Mutating a minibinder against a Paenibacillus DinB-like protein

The target is a DinB-like domain-containing protein from Paenibacillus.

Target sequence: MLQRPQANEFDSYFTKYVYNVGDKNINQFLRDQEQNIVHLYNTLSEKEAEHRYAPGKWSAKETLGHINDSERIMSYWLLSVARGDQTDLPGYDQETYVNHGDFNKSEVAALIADFQRARQSTLSLLDSISPAAWVRTGVVVHKRVTARTILYIIAGHTEHHMNIIKHYGNRLT

Starting binder sequence: RPLSPEEREVRRKLRELERKYPAHEGPPDPFKGNDTYSSPDYDDPVPEEVAKEYSRLLHRLYELEQQ

The predicted pose of the binder on its target:
Amino acid sequence: MLQRPQANEFDSYFTKYVYNVGDKNINQFLRDQEQNIVHLYNTLSEKEAEHRYAPGKWSAKETLGHINDSERIMSYWLLSVARGDQTDLPGYDQETYVNHGDFNKSEVAALIADFQRARQSTLSLLDSISPAAWVRTGVVVHKRVTARTILYIIAGHTEHHMNIIKHYGNRLT
Amino acid sequence: RPLSPEEREVRRKLRELERKYPAHEGPPDPFKGNDTYSSPDYDDPVPEEVAKEYSRLLHRLYELEQQ
């Protein structure tokens, strides 16, 4: 039952992330997204990838580090809800994580490789989730959501950040 | 497919909000459970009521598209 979630499966809080995936097959979307990230980041020099285009904004390296952190955390959300856990699952302070991750000190290639490993772990998790489990409802950050919606949030959140990099990355050149 | 009158109105309202608040670039932070923007992803915060209305309209649009 890995299909686009119905509107009643998630709080409106998450709707923009679901929209970022659109009608595309989610498995193909995730594979294409991985390749699009690899392509995008390979166009950046180390200096370009470390540049912050305005005060208080993340560099491309920091953004990819954030994507990697968030995929691991949201994969925990997905695992828990798919396994029937009814705990209200916590969020996290993404700014603190980026500040302490020191992602500008990592090479672009290392951040890409880490993203690919995180995405492969996510894809492996999908193989362990039964058809019935995809429509199980849990709670994350006080909001009701199904397991398959969390997968769409993973994809849509990553797509959101790719769109930001594309739009504000043009200011680097 | 042709858009219903309600769908046209929801789309119009969304475009109006996007025009009035052009610094609004994306959804609420998925990790904090609130509707306010305070992350480095955004140029300026939007008022909380704007963020809530945008989310409501977008969710209603999603419902209409599935009918």
């Amino acid at each position: 039952m890995l299909q686009r979630p119905q509107a009643n499966e998630f709080d409106s809080y998450f709707t923009k992330y679901v929209y970022n995936v659109g009608d595309k097959n989610i498995n193909q979307f995730l594979r294409d997204q991985e390749q699009n990230i690899v392509h995008l980041y390979n166009t950046l020099s180390e200096k370009e990838a470390e540049h912050r285009y305005a005060p208080g904004k993340w560099s491309a390296k920091e953004t990819l580090g954030h994507i990697n952190d968030s995929e691991r955390i949201m994969s925990y959300w997905l695992l828990s809800v798919a396994r029937g856990d009814q705990t209200d699952l916590p969020g996290y302070d993404q700014e603190t994580y980026v500040n302490h991750g020191d992602f500008n000190k990592s090479e672009v290639a290392a951040l890409i490789a880490d993203f690919q490993r995180a995405r492969q772990s996510t894809l492996s998790l999908l193989d362990s989730i039964s058809p019935a489990a995809w429509v199980r409802t849990g709670v994350v950050v006080h909001k009701r959501v199904t397991a398959r919606t969390i997968l769409y949030i993973i994809a849509g959140h990553t797509e959101h950040h790719m769109n930001i990099i594309k739009h504000y990355g043009n200011r680097l050149t | 497919r042709p858009l219903s009158p309600e769908e046209r109105e929801v789309r119009r309202k969304l475009r109006e909000l996007e025009r009035k608040y052009p610094a609004h670039e994306g959804p609420p932070d998925p990790f904090k459970g609130n509707d306010t923007y305070s992350s480095p992803d955004y140029d300026d915060p939007v008022p909380e009521e704007v963020a809530k209305e945008y989310s409501r309209l977008l969710h209603r649009l999603y419902e209409l598209e599935q009918q």

All structures and binding effects here are computed predictions, not measurements.

1. Problem: Is the binder predicted to bind worse after S38K+E65D than the parent sequence, here the starting design? Solution: Yes, it binds worse in the model. Binder E65, in the second helix, rests against and hydrogen-bonds to target Y19. The shorter aspartate trades this for a salt bridge with target R4, apparently a poor exchange. In the binder's loop, S38 only grazed target E95, and lysine finds no steady partner.

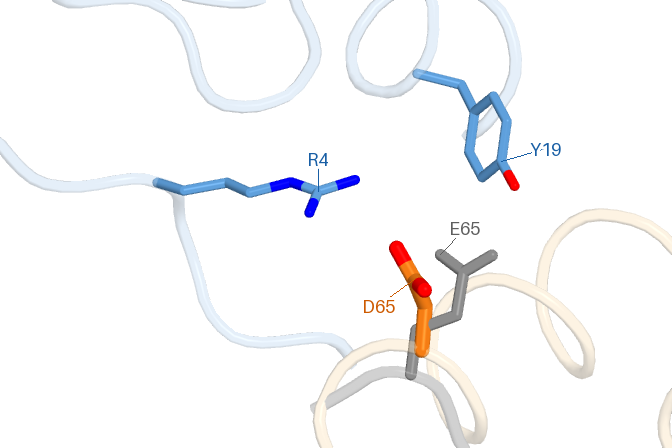
E65D beside target R4 and Y19, with the old side chain gray, the new one orange and target residues blue. Dashes in these pictures mark polar contacts in a single prediction; a bond that most other predictions lack is treated as absent in the text.

2. Problem: Does H59Y+Y62F weaken the predicted interaction with the target? Solution: Yes, it weakens it. Both positions lie in the binder's second helix. Tyrosine at 59 stays against target A7, F10 and S12 but loses histidine's hydrogen bond to T15. Phenylalanine at 62, lacking a hydroxyl, gives up hydrogen bonds to target R4 and the P5 backbone. Aromatic bulk alone seems insufficient here.

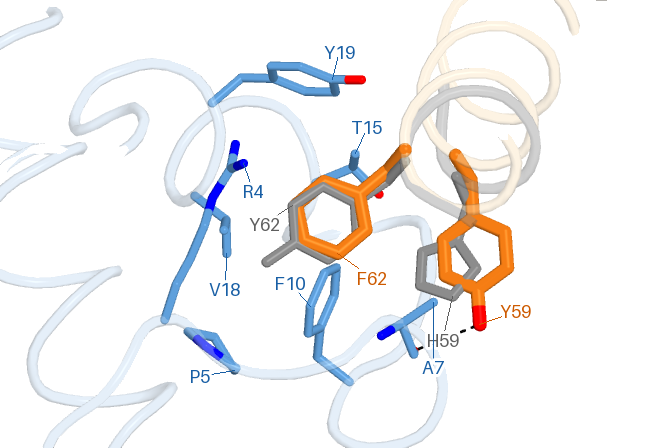
H59Y+Y62F among target R4, P5, A7, F10 and T15.

3. Problem: Is predicted binding impaired by D35S+E65R? Solution: Yes, impaired. Binder loop residue D35 only brushed target Y13, and serine holds no steady contact. Arginine at 65 abandons target Y19, and binder Y62 loses its backbone hydrogen bond to that residue, as in candidate 1. This suggests that glutamate helps seat the helix end.

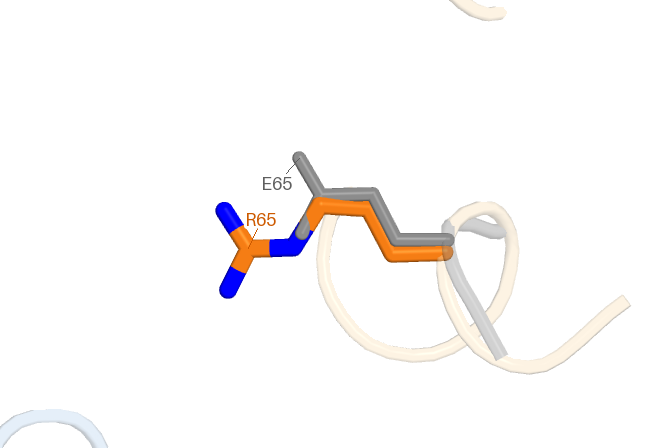
E65R, with the old binder overlaid on the new pose and no target residue near enough to draw.

4. Problem: Is H59Q+Y62N expected to bind worse than the parent sequence? Solution: Yes, far worse. The model cannot place this candidate reliably, so its contacts are unknown. The parent's rings cover target A7, F10 and T15, with Y62 also reaching V18 and Y19. Amides can hydrogen-bond but probably cannot replace that broad surface.

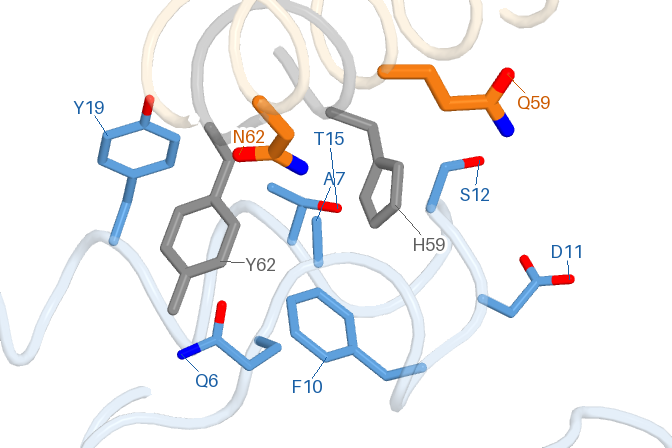
H59Q+Y62N overlaid on the parent's pose, near target A7, F10, T15 and Y19.

5. Problem: Does N34H+D41K weaken the modelled interaction? Solution: No, it is essentially unaffected. In the binder's loop, position 34 loses its backbone hydrogen bond to target Y13. Lysine at 41 leaves target I164 to lie against W58 and E95, while its backbone bonds to K57. Gains and losses may cancel, and the parent sequence stays.

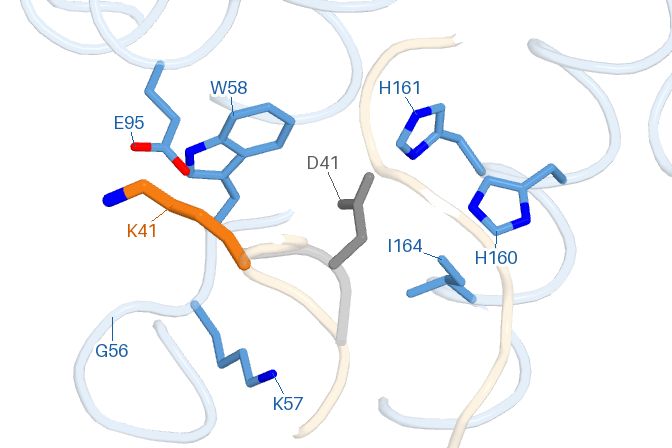
D41K near target K57, W58, E95 and I164.

6. Problem: Is computed binding impaired by F31Y+H59M? Solution: Yes, severely. No dependable pose emerges. In the parent, loop residue F31 nestles among target H66, S70, M74, W77, Y92 and H157, where an added hydroxyl might be crowded or costly to bury. Methionine also lacks the hydrogen-bonding ring of binder H59, so either mutation could be responsible.

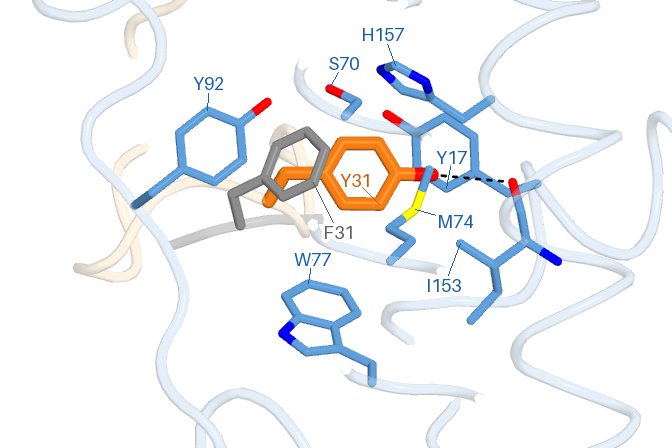
F31Y among target S70, M74, W77, Y92 and H157.

7. Problem: Is D35F+P40Q predicted to bind worse than the parent sequence? Solution: No, it binds better in the model. Phenylalanine at 35 settles against target Y13, which aspartate hardly reached. Glutamine keeps proline's contact with target W58 and E95, and its amide adds hydrogen bonds to E95 and the backbone of G56 and W58. Nearby, binder D41 now bonds to target H160. Both loop mutations plausibly help, and this candidate becomes the parent sequence.

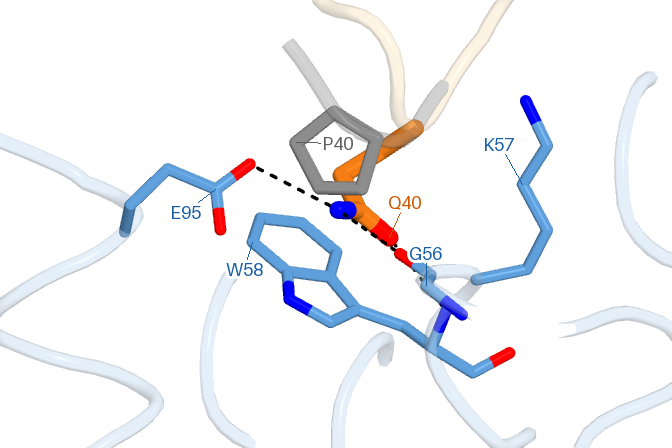
P40Q beside target G56, K57, W58 and E95.

8. Problem: Does Q40M+L58Q weaken the predicted interaction? Solution: Yes, greatly. The binder's placement becomes uncertain. Methionine cannot reproduce the side-chain hydrogen bonds of Q40. In the second helix, L58 lay against target T15, K16 and Y19, a patch that may suit a hydrocarbon better than an amide.

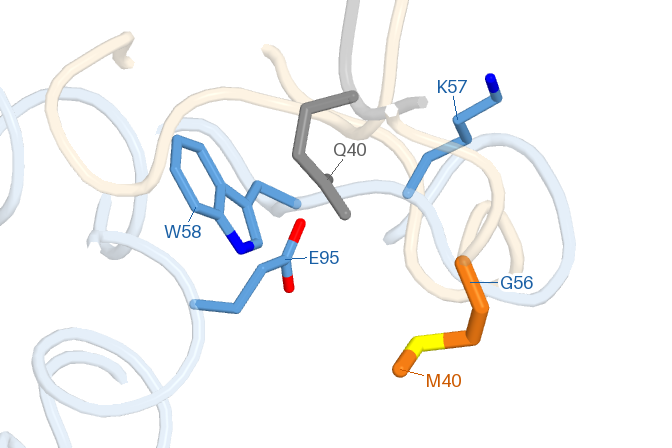
Q40M overlaid on the parent's pose, near target G56, W58 and E95.

9. Problem: Is modelled binding impaired by F35L+H59D? Solution: Yes, heavily. With no trustworthy pose, only the parent offers clues. Leucine removes the ring that met target Y13, while aspartate puts a short, charged group where histidine fitted against target A7, F10, S12 and T15. Every replacement of H59 has accompanied a predicted loss, though always alongside another mutation.

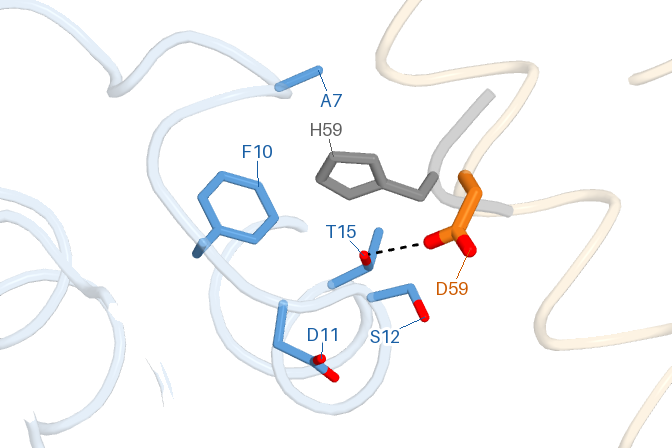
H59D near target A7, F10, D11, S12 and T15.

10. Problem: Is E25I+S39I expected to bind worse than the parent sequence? Solution: No, it is predicted to bind better. The mutated loop residues do not explain why: position 25 loses a glancing contact with target K16, and 39 keeps its backbone hydrogen bond to target K57. Binder D43, however, gains a hydrogen bond to target Y53 and a salt bridge with R171, so the branched side chains may favor a useful loop shape. Both mutations enter the parent sequence.

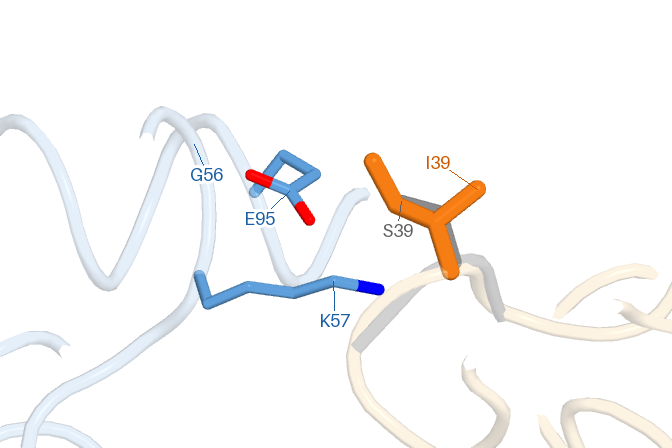
S39I beside target G56, K57 and E95.

11. Problem: Does F31M+S55T weaken the computed interaction? Solution: Yes, sharply. Methionine meets the same target residues as F31 (S70, M74, W77, G91 and Y92), and threonine in the second helix still touches target S12. These unchanged partners leave the drop unexplained, although binder D43 loses its bond to target Y53. A flexible chain may fill the pocket less well than a ring.

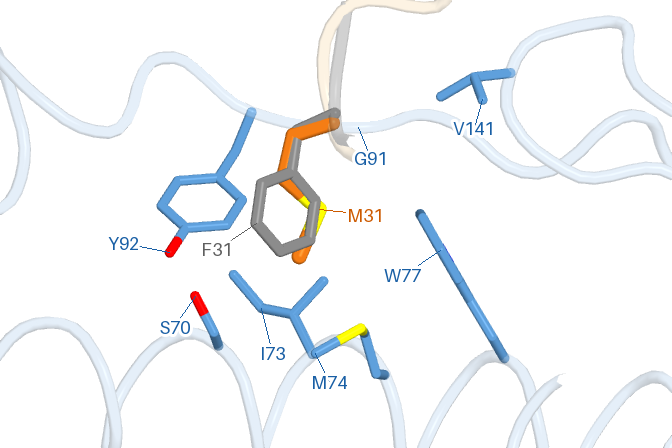
F31M among target S70, M74, W77, G91 and Y92.

12. Problem: Is predicted binding impaired by Y42L+L61E? Solution: Yes, impaired. Loop position 42 retains its backbone bond to target K57, but binder Q40 no longer rests against target E95, nor binder D41 against target I164. On the helix, glutamate swaps leucine's nonpolar contact with target Y19 for a hydrogen bond. Either a looser loop or that swap could be the cost.

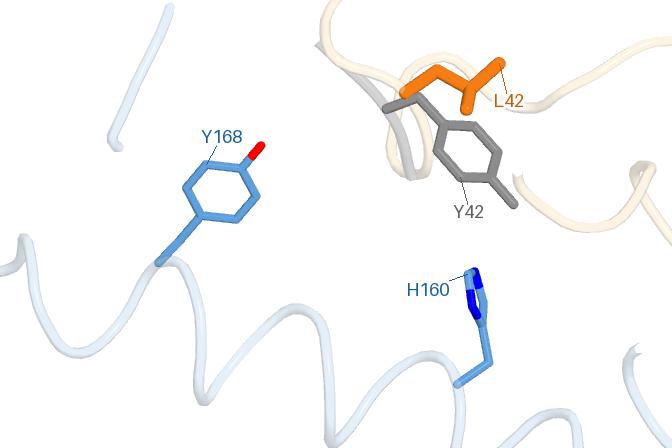
Y42L near target H160 and Y168.

13. Problem: Is D29L+E63Q predicted to bind worse than the parent sequence? Solution: Yes, much worse. Loop position 29 keeps its backbone bond to target Y13, and helix position 63 still touches target A7. Yet the pose shifts, and binder F31 leaves target S70, M74 and W77. Aspartate may help shape the turn that presents F31, though its role is not isolated.

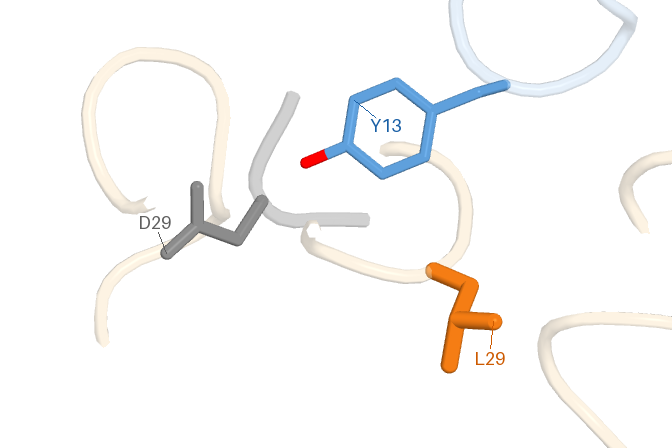
D29L near target Y13, with the old binder overlaid on the new pose.

14. Problem: Does K32E+Q40R weaken the modelled interaction? Solution: Yes, substantially. Loop position 32 loses its backbone hydrogen bond to target Y13 and only skims Y13 and Q94. Arginine keeps none of glutamine's contacts with target G56, K57, W58 and E95, perhaps because it is too long for that site.

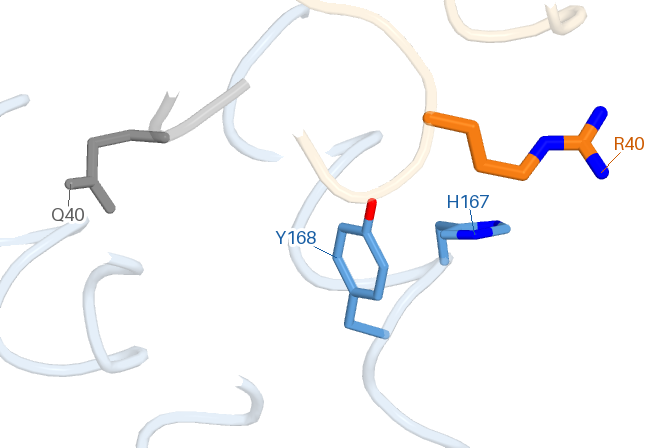
Q40R near target H167 and Y168, with the old binder overlaid on the new pose.

15. Problem: Is computed binding impaired by F31M+E63R? Solution: Yes, impaired. Methionine again occupies the F31 pocket, now also reaching target I73, and arginine maintains contact with target A7. Binder G33 loses its backbone bond to target K143. The drop is smaller than in candidate 11, so the accompanying mutation seems to matter, but both results fit a preference for phenylalanine.

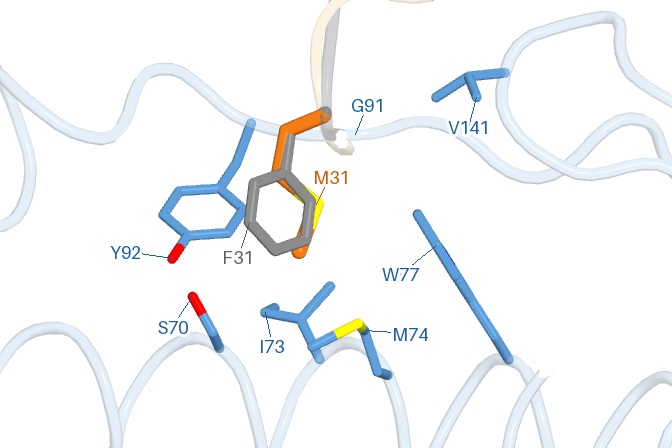
F31M among target I73, M74, W77 and Y92.

16. Problem: Is P27D+F35E expected to bind worse than the parent sequence? Solution: Yes, far worse. Aspartate at loop position 27 gains a salt bridge with target K16 and a hydrogen bond to H160, but gives up proline's rigidity and its contact with target Y17. Glutamate at 35 still touches target Y13 while bringing negative charge close to target D11. Repulsion and a more flexible loop may outweigh the new bonds.

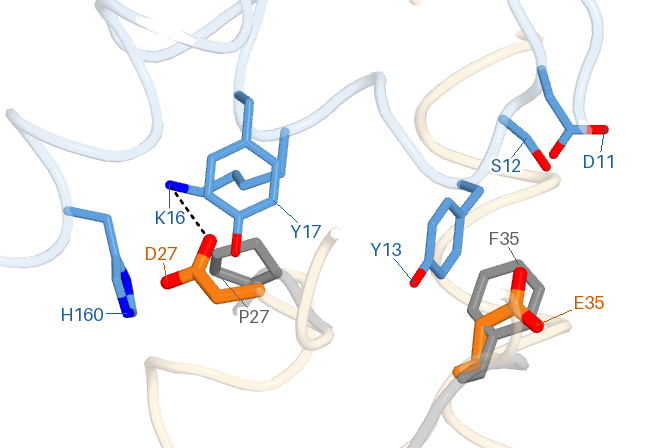
P27D+F35E near target D11, Y13, K16, Y17 and H160.

17. Problem: Does P28F+K32E weaken the predicted interaction? Solution: Yes, greatly. Phenylalanine preserves proline's contact with target Y13 and backbone bond to Y17, but restrains the loop less. Glutamate at 32 loses the backbone bond to target Y13, as in candidate 14, and may be unwelcome near the acidic target D93.

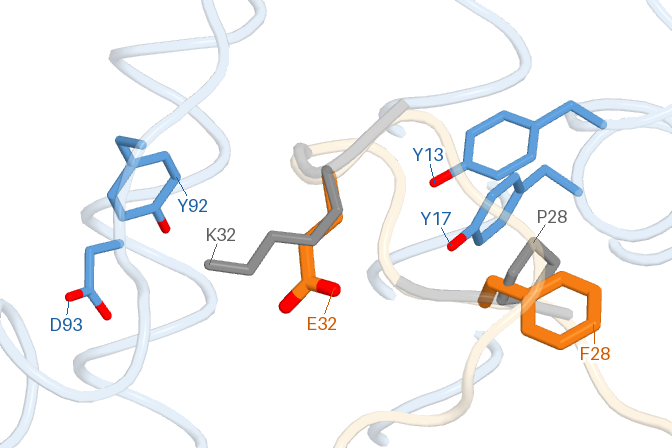
P28F+K32E near target Y13, Y17, Y92 and D93.

18. Problem: Is modelled binding impaired by K32R+E65P? Solution: Yes, severely. Arginine conserves the positive charge and the backbone bond to target Y13. Proline at 65 loses target Y19, while backbone-mediated bonds from binder Y62 to target Y19 and from binder Q66 to target P5 disappear. Proline disrupts helices, making it the likelier cause, although K32R is not tested alone.

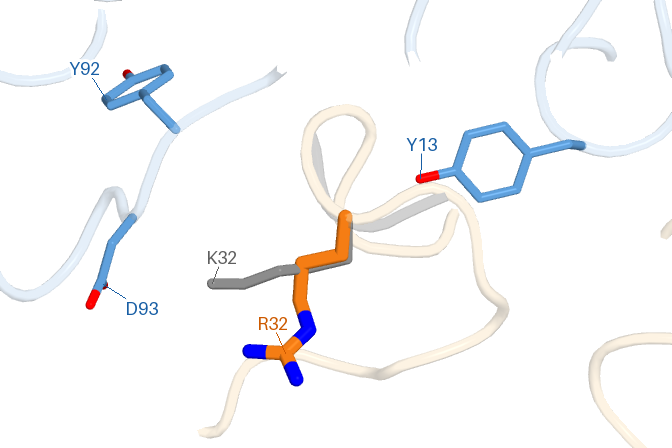
K32R near target Y13, Y92 and D93.

The best design is candidate 10, carrying E25I+D35F+S39I+P40Q. It is predicted to bind far better than the starting design, with a confidently modelled interface.

Final binder sequence: RPLSPEEREVRRKLRELERKYPAHIGPPDPFKGNFTYSIQDYDDPVPEEVAKEYSRLLHRLYELEQQ

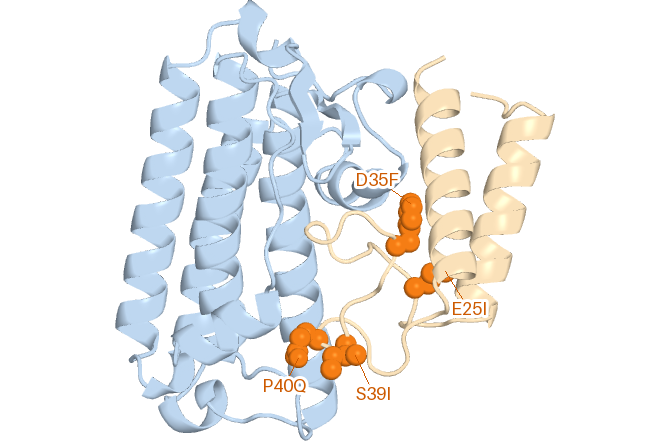
The final complex, with the target pale blue, the binder pale orange and side chains that differ from the start as orange spheres.

The predictions favor a binder that holds this target with both a loop and a helix, though paired mutations make each position's preference an inference. In the loop, they favor phenylalanine at 31 for the pocket around target M74, W77 and Y92, and an aromatic ring at 35 against target Y13. Glutamine at 40 suits the target's G56 and W58 backbone and E95, while binder D41 and D43 reach target H160 and R171, respectively. Binder P27, P28, D29 and K32 appear worth keeping, along with the isoleucines at 25 and 39, which may act through loop shape.

On the helix, the predictions favor H59 and Y62, rings that both cover target A7 and F10 and form hydrogen bonds nearby. Target Y19 is best served by binder leucines at 58 and 61 and glutamate at 65. The models disfavor acidic residues at binder positions 32 and 35, methionine or arginine at 40, proline at 65, and trading a well-fitted nonpolar contact for an extra polar bond.